The target was a bacterial RelE/ParE family toxin from a type II toxin-antitoxin system.

Target sequence: MAESRRPLVWLHGEIKTPPFSATARIETGLLLRRLQRGEKIGLPHVRPMPVIGARCAELRIVDENVTWRILYRADVDAIVIVAVFAKKTQATPATILAAAKARLRQYDRATRGED

Starting minibinder sequence: MTKEEKEFLKAVKEFRANVKEATRRLDRLLEKAIRDGDEEMKQYILITMKEHASNVKALEKWMNSENPALKKKFQNLRKVIFRQLFKLLDKLEQ

Folding the sequences together gives this model.
Amino acid sequence: MAESRRPLVWLHGEIKTPPFSATARIETGLLLRRLQRGEKIGLPHVRPMPVIGARCAELRIVDENVTWRILYRADVDAIVIVAVFAKKTQATPATILAAAKARLRQYDRATRGED
Amino acid sequence: MTKEEKEFLKAVKEFRANVKEATRRLDRLLEKAIRDGDEEMKQYILITMKEHASNVKALEKWMNSENPALKKKFQNLRKVIFRQLFKLLDKLEQ
């Protein structure tokens, strides 16, 4: 089987909500591996998220009566995961967006050698 | 050995120590969640372990790269990644 080209980097510093069902975990894994290979995934699974920044998107996983959202940025050398949350309403909370932006800023500072 | 090579080797040593320590603390937290019958915490720890393993794999890929820029990325990002993880573990152990 072909190896993934880009690693997944999980940025978090907070306690997450409980996980997906087993079925949703399998689907999430398959979709993440497609992203790692550089595959473009369109609607309804992936929605661009320019409000977070360039190359940022939302992966949607439907799990019974909730939709899980994974916010990420696709960099040339990594898929950078910056939020995972359950969404029962249409709007993404401003706190989640702010945290995602902050995590990317910290990652970028470290990547450029800035402390 | 150059200064840069010494700094890289120190980072590798620290990285490996951090992996061992994080794994040990996660194992203890999992054991406690199982003993306590805390299924929600158990699942959270299992997910955190998978994310930890993924981050270690990413860091190892960059650490072992022949590209000096990726080796430098490893050196800087290992600090960010483990600082965040240990902060989380500190909270969970309270």

All structures and all gains, losses and neutral effects described here were computed, not measured.

## Mutant 1: Y44Q

In the starting design, the first baseline, Y44 on the binder's helix 2 rested against the target's I15. Compared with that baseline, the binder carrying Y44Q showed a large loss of predicted affinity. It could not be placed reliably on the target. Trading an aromatic ring for a smaller, polar amide may have removed needed hydrophobic contact.

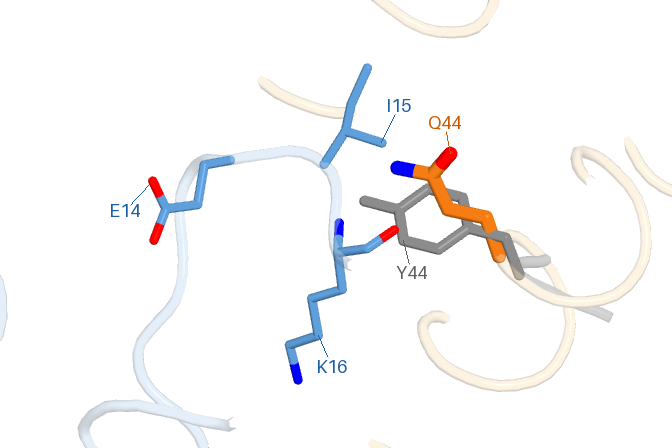
Y44Q overlaid on the baseline complex, with the old side chain in gray, the new one in orange and target residues E14, I15 and K16 in blue. Only one of the repeated predictions is pictured each time, with dashes for its possible hydrogen bonds; only those that persist from model to model count as bonds in the text.

## Mutant 2: Y44Q+Q84I

Y44Q returned with a mutation on helix 3, where Q84 only grazed the target's L11, H12 and G13. Y44Q+Q84I was expected to improve binding, and it became the baseline. I84 lay against target L11, while Q44 touched I15 and hydrogen-bonded to the backbone of target K16. Since Y44Q alone had fared badly, Q84I made the difference, probably by giving L11 a hydrophobic partner.

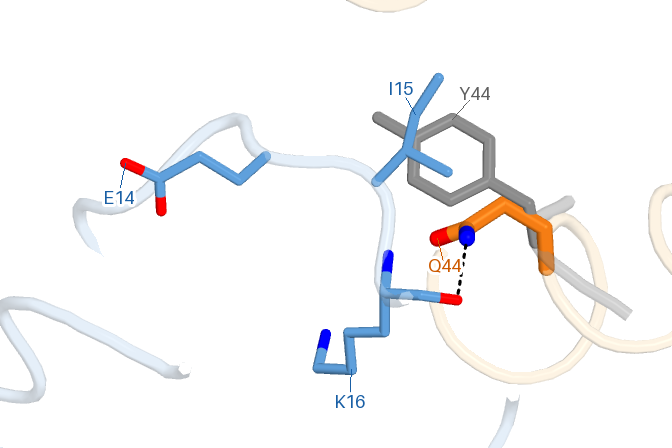
Y44Q beside target residues E14, I15 and K16.

## Mutant 3: Q44F+I81Y

Q44 now contacted the target's I15 and K16, and I81 on helix 3 brushed its V9 and L11. Carrying Q44F+I81Y, the binder was predicted to attach far less firmly. No trustworthy complex emerged. Phenylalanine could not make glutamine's hydrogen bond, and tyrosine may have been too bulky at 81, but the two effects could not be separated.

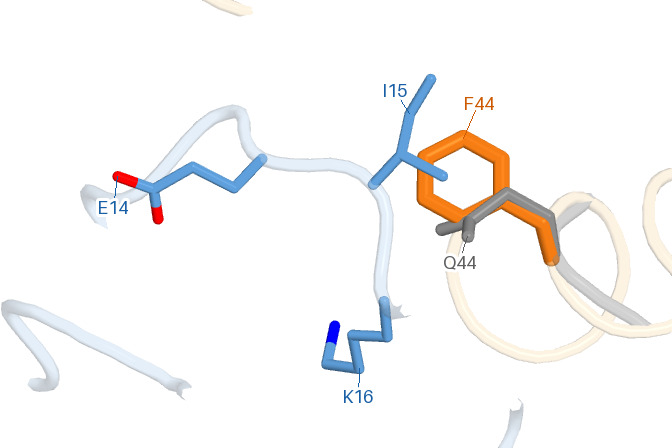
Q44F overlaid on the baseline complex, near target residues E14, I15 and K16.

## Mutant 4: V80L

V80 on helix 3 touched the target's Q106. Introduced into the binder, V80L improved the computed affinity and was carried forward. L80 kept that contact and also reached Y107 and A110 on the same target helix. Leucine's extra length likely let it cover surface that valine fell short of.

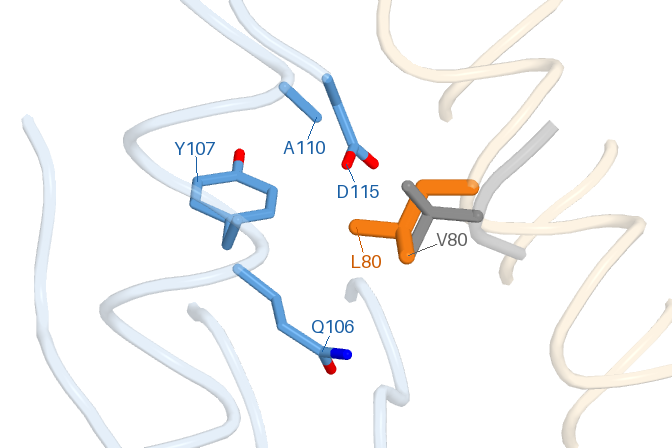
V80L with target residues Q106, Y107, A110 and D115.

## Mutant 5: Q44Y+W62F

Q44 lay against the target's I15 and K16, and W62, farther along helix 2, against its P7 and V9. Set against the baseline, Q44Y+W62F bound more weakly in the prediction. Y44 touched only K16, without the hydrogen bond, and F62 touched only P7. The binder's L77 also lost target A110. Thinner contact at both ends of the interface probably explained the decline.

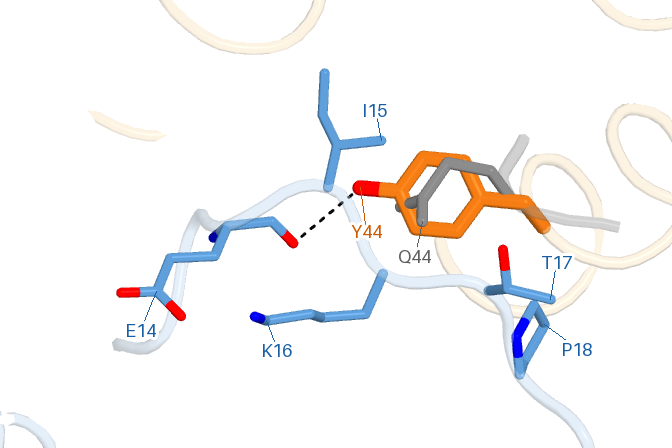
Q44Y alongside target residues E14 through P18.

## Mutant 6: I47E

I47 on helix 2 made only glancing contact with the target's P19. Relative to the baseline, the I47E binder showed essentially no change in modelled affinity, and it was not kept. Yet E47 formed a salt bridge with target K16, rested on K16 and P19, and hydrogen-bonded to the F20 backbone. The cost of stripping water from a charged group may have offset these gains.

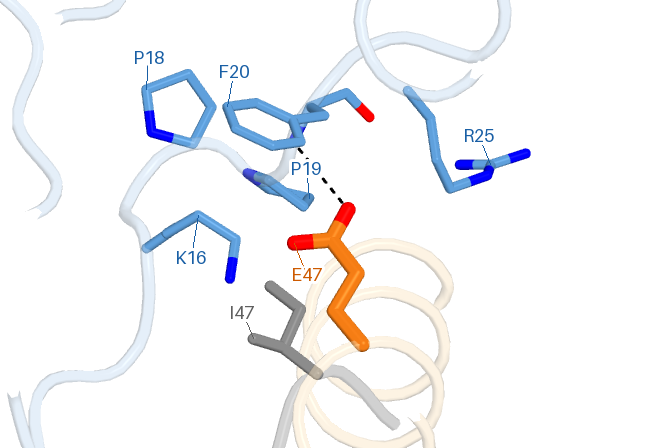
I47E with target residues K16, P18, P19, F20 and R25.

## Mutant 7: N55M+I84H

N55 on helix 2 lay against the target's W10 and hydrogen-bonded to its backbone, while I84 covered target L11. N55M+I84H was expected to weaken binding sharply. The binder docked differently, with neither new residue in stable contact with the target. Methionine lacked the amide and histidine was more polar than isoleucine, so either could have dislodged it.

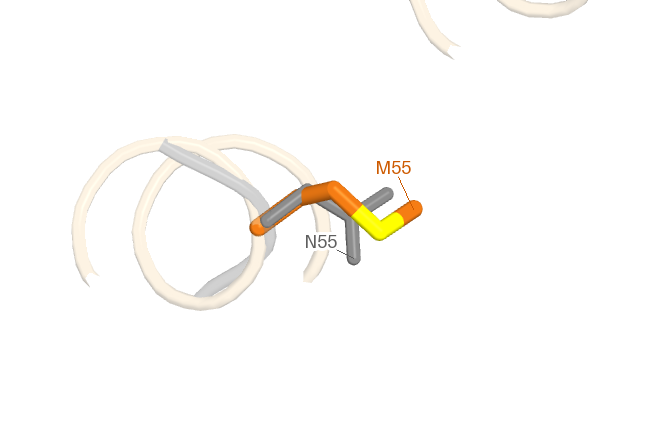
N55M, with the baseline binder overlaid on the mutant's placement and no target residue near enough to draw.

## Mutant 8: W62H+L88Y

W62 touched the target's P7 and V9, and L88 on helix 3 touched its G13 and I15. With W62H+L88Y, the binder was predicted to hold on much less firmly. It shifted, leaving H62 just brushing target D77 and Y88 against target E14. The binder's Q44 and L92 both lost I15. A smaller ring at one site and a bulkier side chain at the other may have tilted the helices.

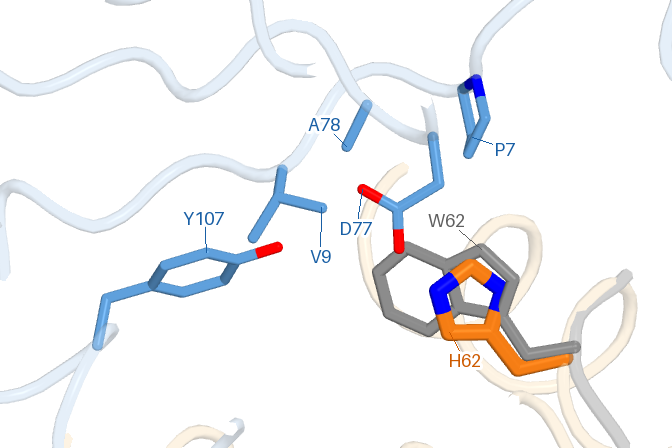
W62H among target residues P7, V9, D77, A78 and Y107.

## Mutant 9: I47E+K50E

I47 still only skimmed the target's P19, and K50, a turn along helix 2, had no lasting target contact. Together, I47E+K50E gave an improved predicted affinity, and both joined the baseline. E47 again engaged target K16, P19 and the F20 backbone, while E50 lightly touched target R25. The binder's E40 and Q43 gained contact with P19, and Q44 hydrogen-bonded to target T17.

Because I47E alone had been neutral, adding K50E tipped the balance. Replacing a positive charge with a negative one near R25 plausibly helped, since charges act at a distance. K50E was never tried alone, so it may have needed E47.

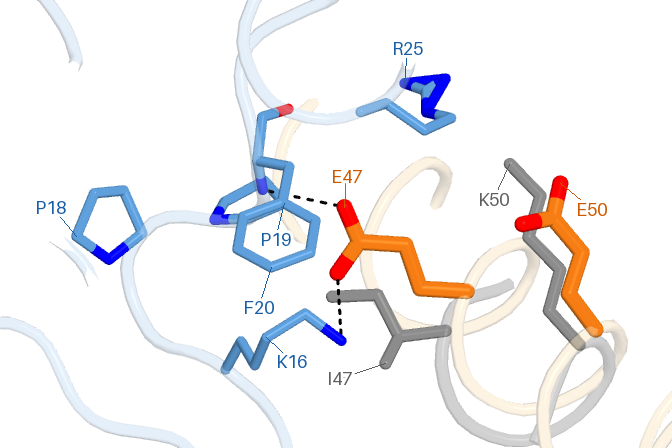
I47E+K50E with target residues K16, P18, P19, F20 and R25.

## Mutant 10: E47W+N55M

E47 paired with the target's K16 and contacted P19 and F20, while N55 held target W10. Between E47W+N55M and the baseline, the mutant was by far the weaker predicted binder. Its position on the target was uncertain. Both mutations replaced a hydrogen-bonding group with a largely hydrophobic one, which may have left target backbone groups without partners.

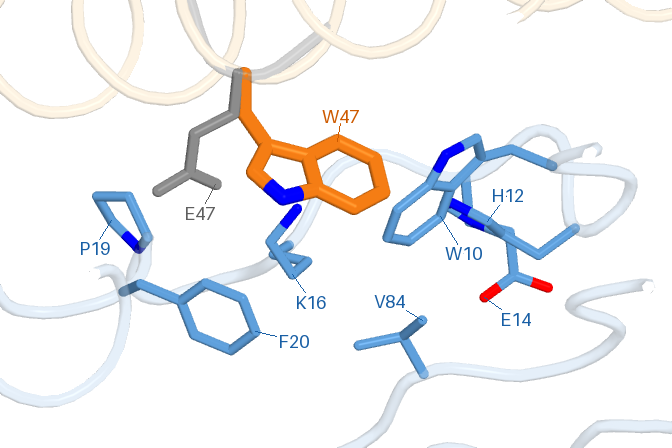
E47W overlaid on the baseline complex, near target residues including W10, K16, P19 and F20.

## Mutant 11: W62Y

In this baseline, W62 rested on the target's V9 and A78. By comparison, the binder carrying W62Y showed about the same computed affinity, and tryptophan stayed. Y62 instead touched target P7 and hydrogen-bonded to the backbone of target D77. A large ring with a hydroxyl apparently exchanged one set of contacts for another of similar worth.

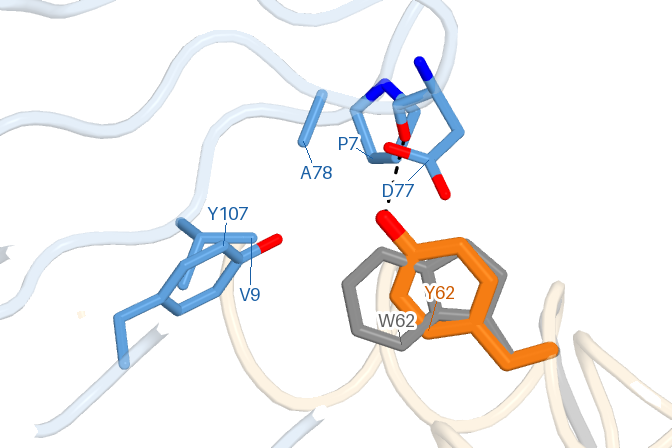
W62Y among target residues P7, V9, D77, A78 and Y107.

## Mutant 12: W62K+L80F

W62 covered the target's V9 and A78, and L80 its Q106, Y107 and A110. W62K+L80F was expected to weaken binding greatly. Modelling gave no dependable arrangement of the two proteins. Lysine may have put a charge against nonpolar surface, or phenylalanine may have overfilled the space that suited leucine.

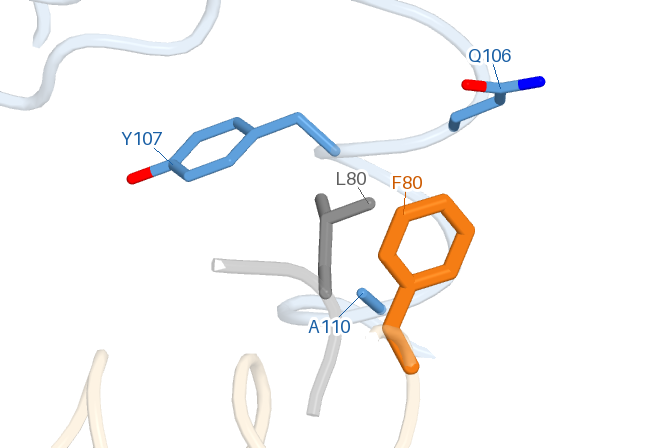
L80F beside target residues Q106, Y107 and A110.

## Mutant 13: E47L+A58L

E47 bonded to the target's K16 and F20, and A58 on helix 2 sat against its P7. Carrying E47L+A58L, the binder was predicted to attach far less firmly. L47 touched target F20 and R25 but made neither polar bond. L58 still met P7, while the binder's Q44 and S54 lost hydrogen bonds to target T17 and W10, respectively. The lost polar contacts probably mattered, and extra bulk at 58 may have nudged the helix.

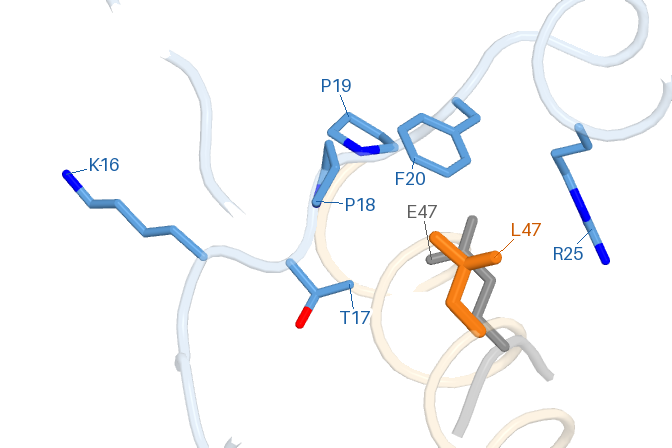
E47L with target residues K16 through F20, and R25.

## Mutant 14: K73N+L77I

On helix 3, K73 formed a salt bridge with the target's D77, hydrogen-bonded to its Y107 and touched its T111. The binder's L77 lay on target Y107 and A110. Introducing K73N+L77I severely compromised the predicted affinity. No clear binding mode was found. Short, neutral asparagine could not replace the salt bridge, and isoleucine, branched near the backbone, may have fitted poorly.

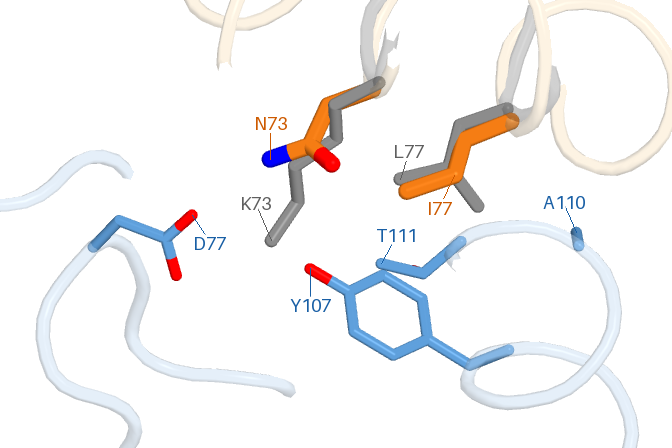
K73N+L77I overlaid on the baseline complex, near target residues D77, Y107, A110 and T111.

## Mutant 15: W62F+L77H

W62 contacted the target's V9 and A78, and L77 its Y107 and A110. Against the baseline, W62F+L77H bound far more weakly in the model. The complex was too uncertain to read contacts from. Histidine may have been too polar for this site, although W62F, also present in mutant 5, could have contributed.

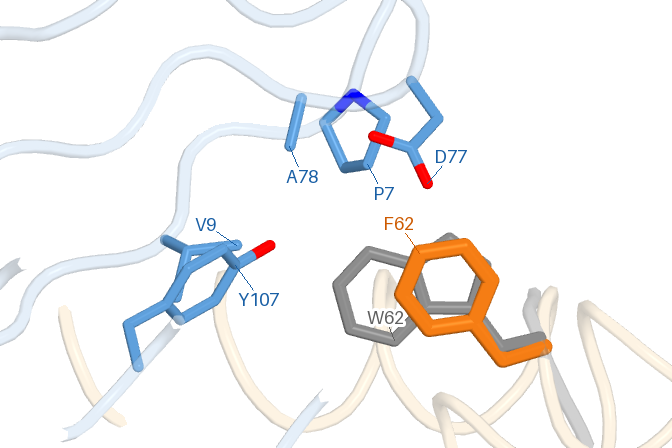
W62F overlaid on the baseline complex, near target residues P7, V9, D77, A78 and Y107.

## Mutant 16: K73N+L80A

K73 linked the target's D77, Y107 and T111, while L80 spanned its Q106, Y107 and A110. Compared with the baseline, the K73N+L80A binder showed a steep loss of predicted affinity. It settled into another orientation, where neither N73 nor A80 held a steady contact. Shortening both side chains likely released helix 3 from the target helix.

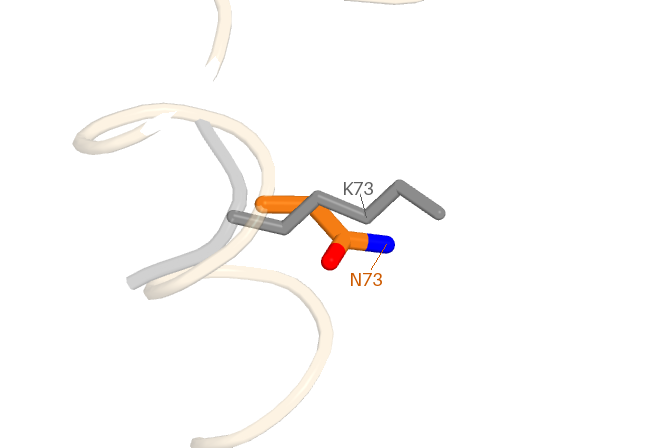
K73N, with the baseline binder overlaid on the mutant's placement and no target residue within drawing range.

## Mutant 17: S54N+L77K

S54 on helix 2 hydrogen-bonded to the target's W10 and L8 backbone, and L77 rested on its Y107 and A110. S54N+L77K was expected to weaken binding substantially. The mutant could not be docked with any certainty. Asparagine may have been too long to reproduce serine's bonds, and lysine may have brought a charge into a hydrophobic contact.

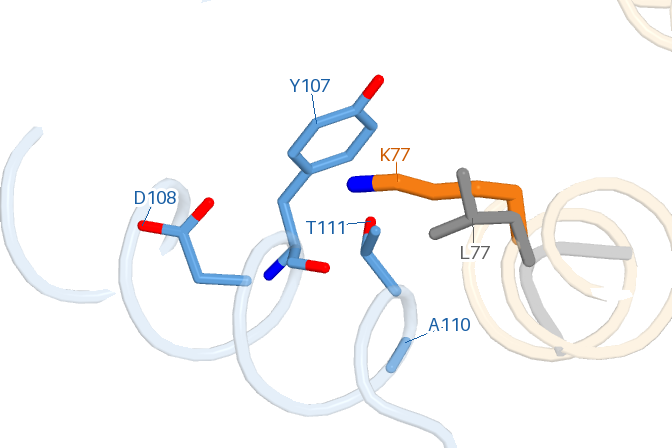
L77K overlaid on the baseline complex, near target residues Y107, D108, A110 and T111.

## Mutant 18: N55Y+L92F

N55 hydrogen-bonded to the backbone of the target's W10, and L92 on helix 3 touched its I15. With N55Y+L92F, the binder was predicted to attach much less firmly. Its placement was unresolved, and either ring could have crowded the interface. Every mutant lacking N55 fared badly, which suggested that its hydrogen bond mattered, but each carried a second mutation.

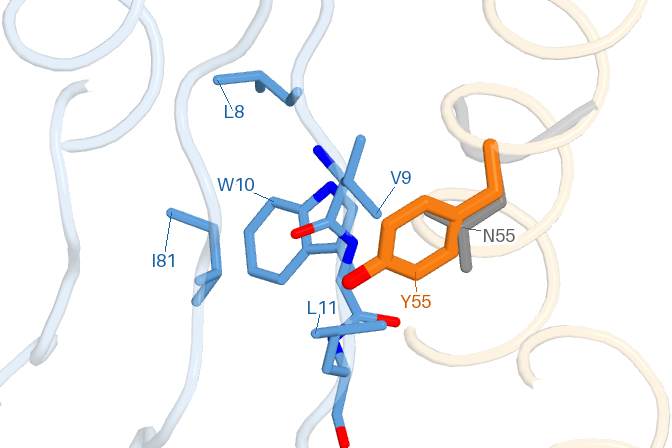
N55Y overlaid on the baseline complex, near the target's L8, V9, W10, L11 and I81.

## The best design

The best design was mutant 9, which carried Y44Q+I47E+K50E+V80L+Q84I relative to the start. It was predicted to bind far better than the starting design, through a confidently modelled interface.

Final sequence: MTKEEKEFLKAVKEFRANVKEATRRLDRLLEKAIRDGDEEMKQQILETMEEHASNVKALEKWMNSENPALKKKFQNLRKLIFRILFKLLDKLEQ

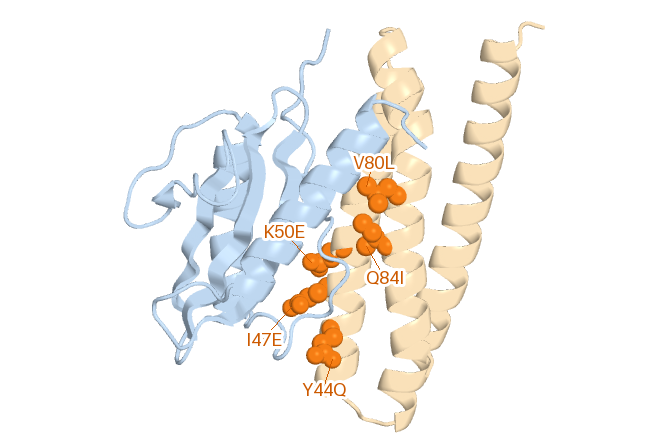
The final complex, with the target in pale blue, the binder in pale orange and the mutated side chains as orange spheres.

## What the predictions favored

Along the binder's helix 2, the predictions favored polar side chains able to bond to the target's backbone: Q44 to K16, E47 to F20, S54 to L8 and N55 to W10. Glutamates at 47 and 50 together suited the target's basic K16 and R25. Context mattered, as Q44 was accepted only alongside I84. Farther along, a small A58 fitted against target P7, and position 62 took tryptophan or tyrosine about equally well.

Along helix 3, they favored aliphatic side chains of moderate size: L77 and L80 against the target helix around Y107 and A110, I84 on target L11, and L88 and L92 along the target loop from G13 to I15. The binder's K73 added a long, positively charged partner for target D77.

The predictions disfavored mutants that replaced backbone-bonding residues with hydrophobic ones, put polar or charged groups at 77 or 84, shortened K73, or swapped helix 3's aliphatic residues for aromatic rings. Those warnings came from double mutants, so they applied more surely to the combinations than to any one mutation.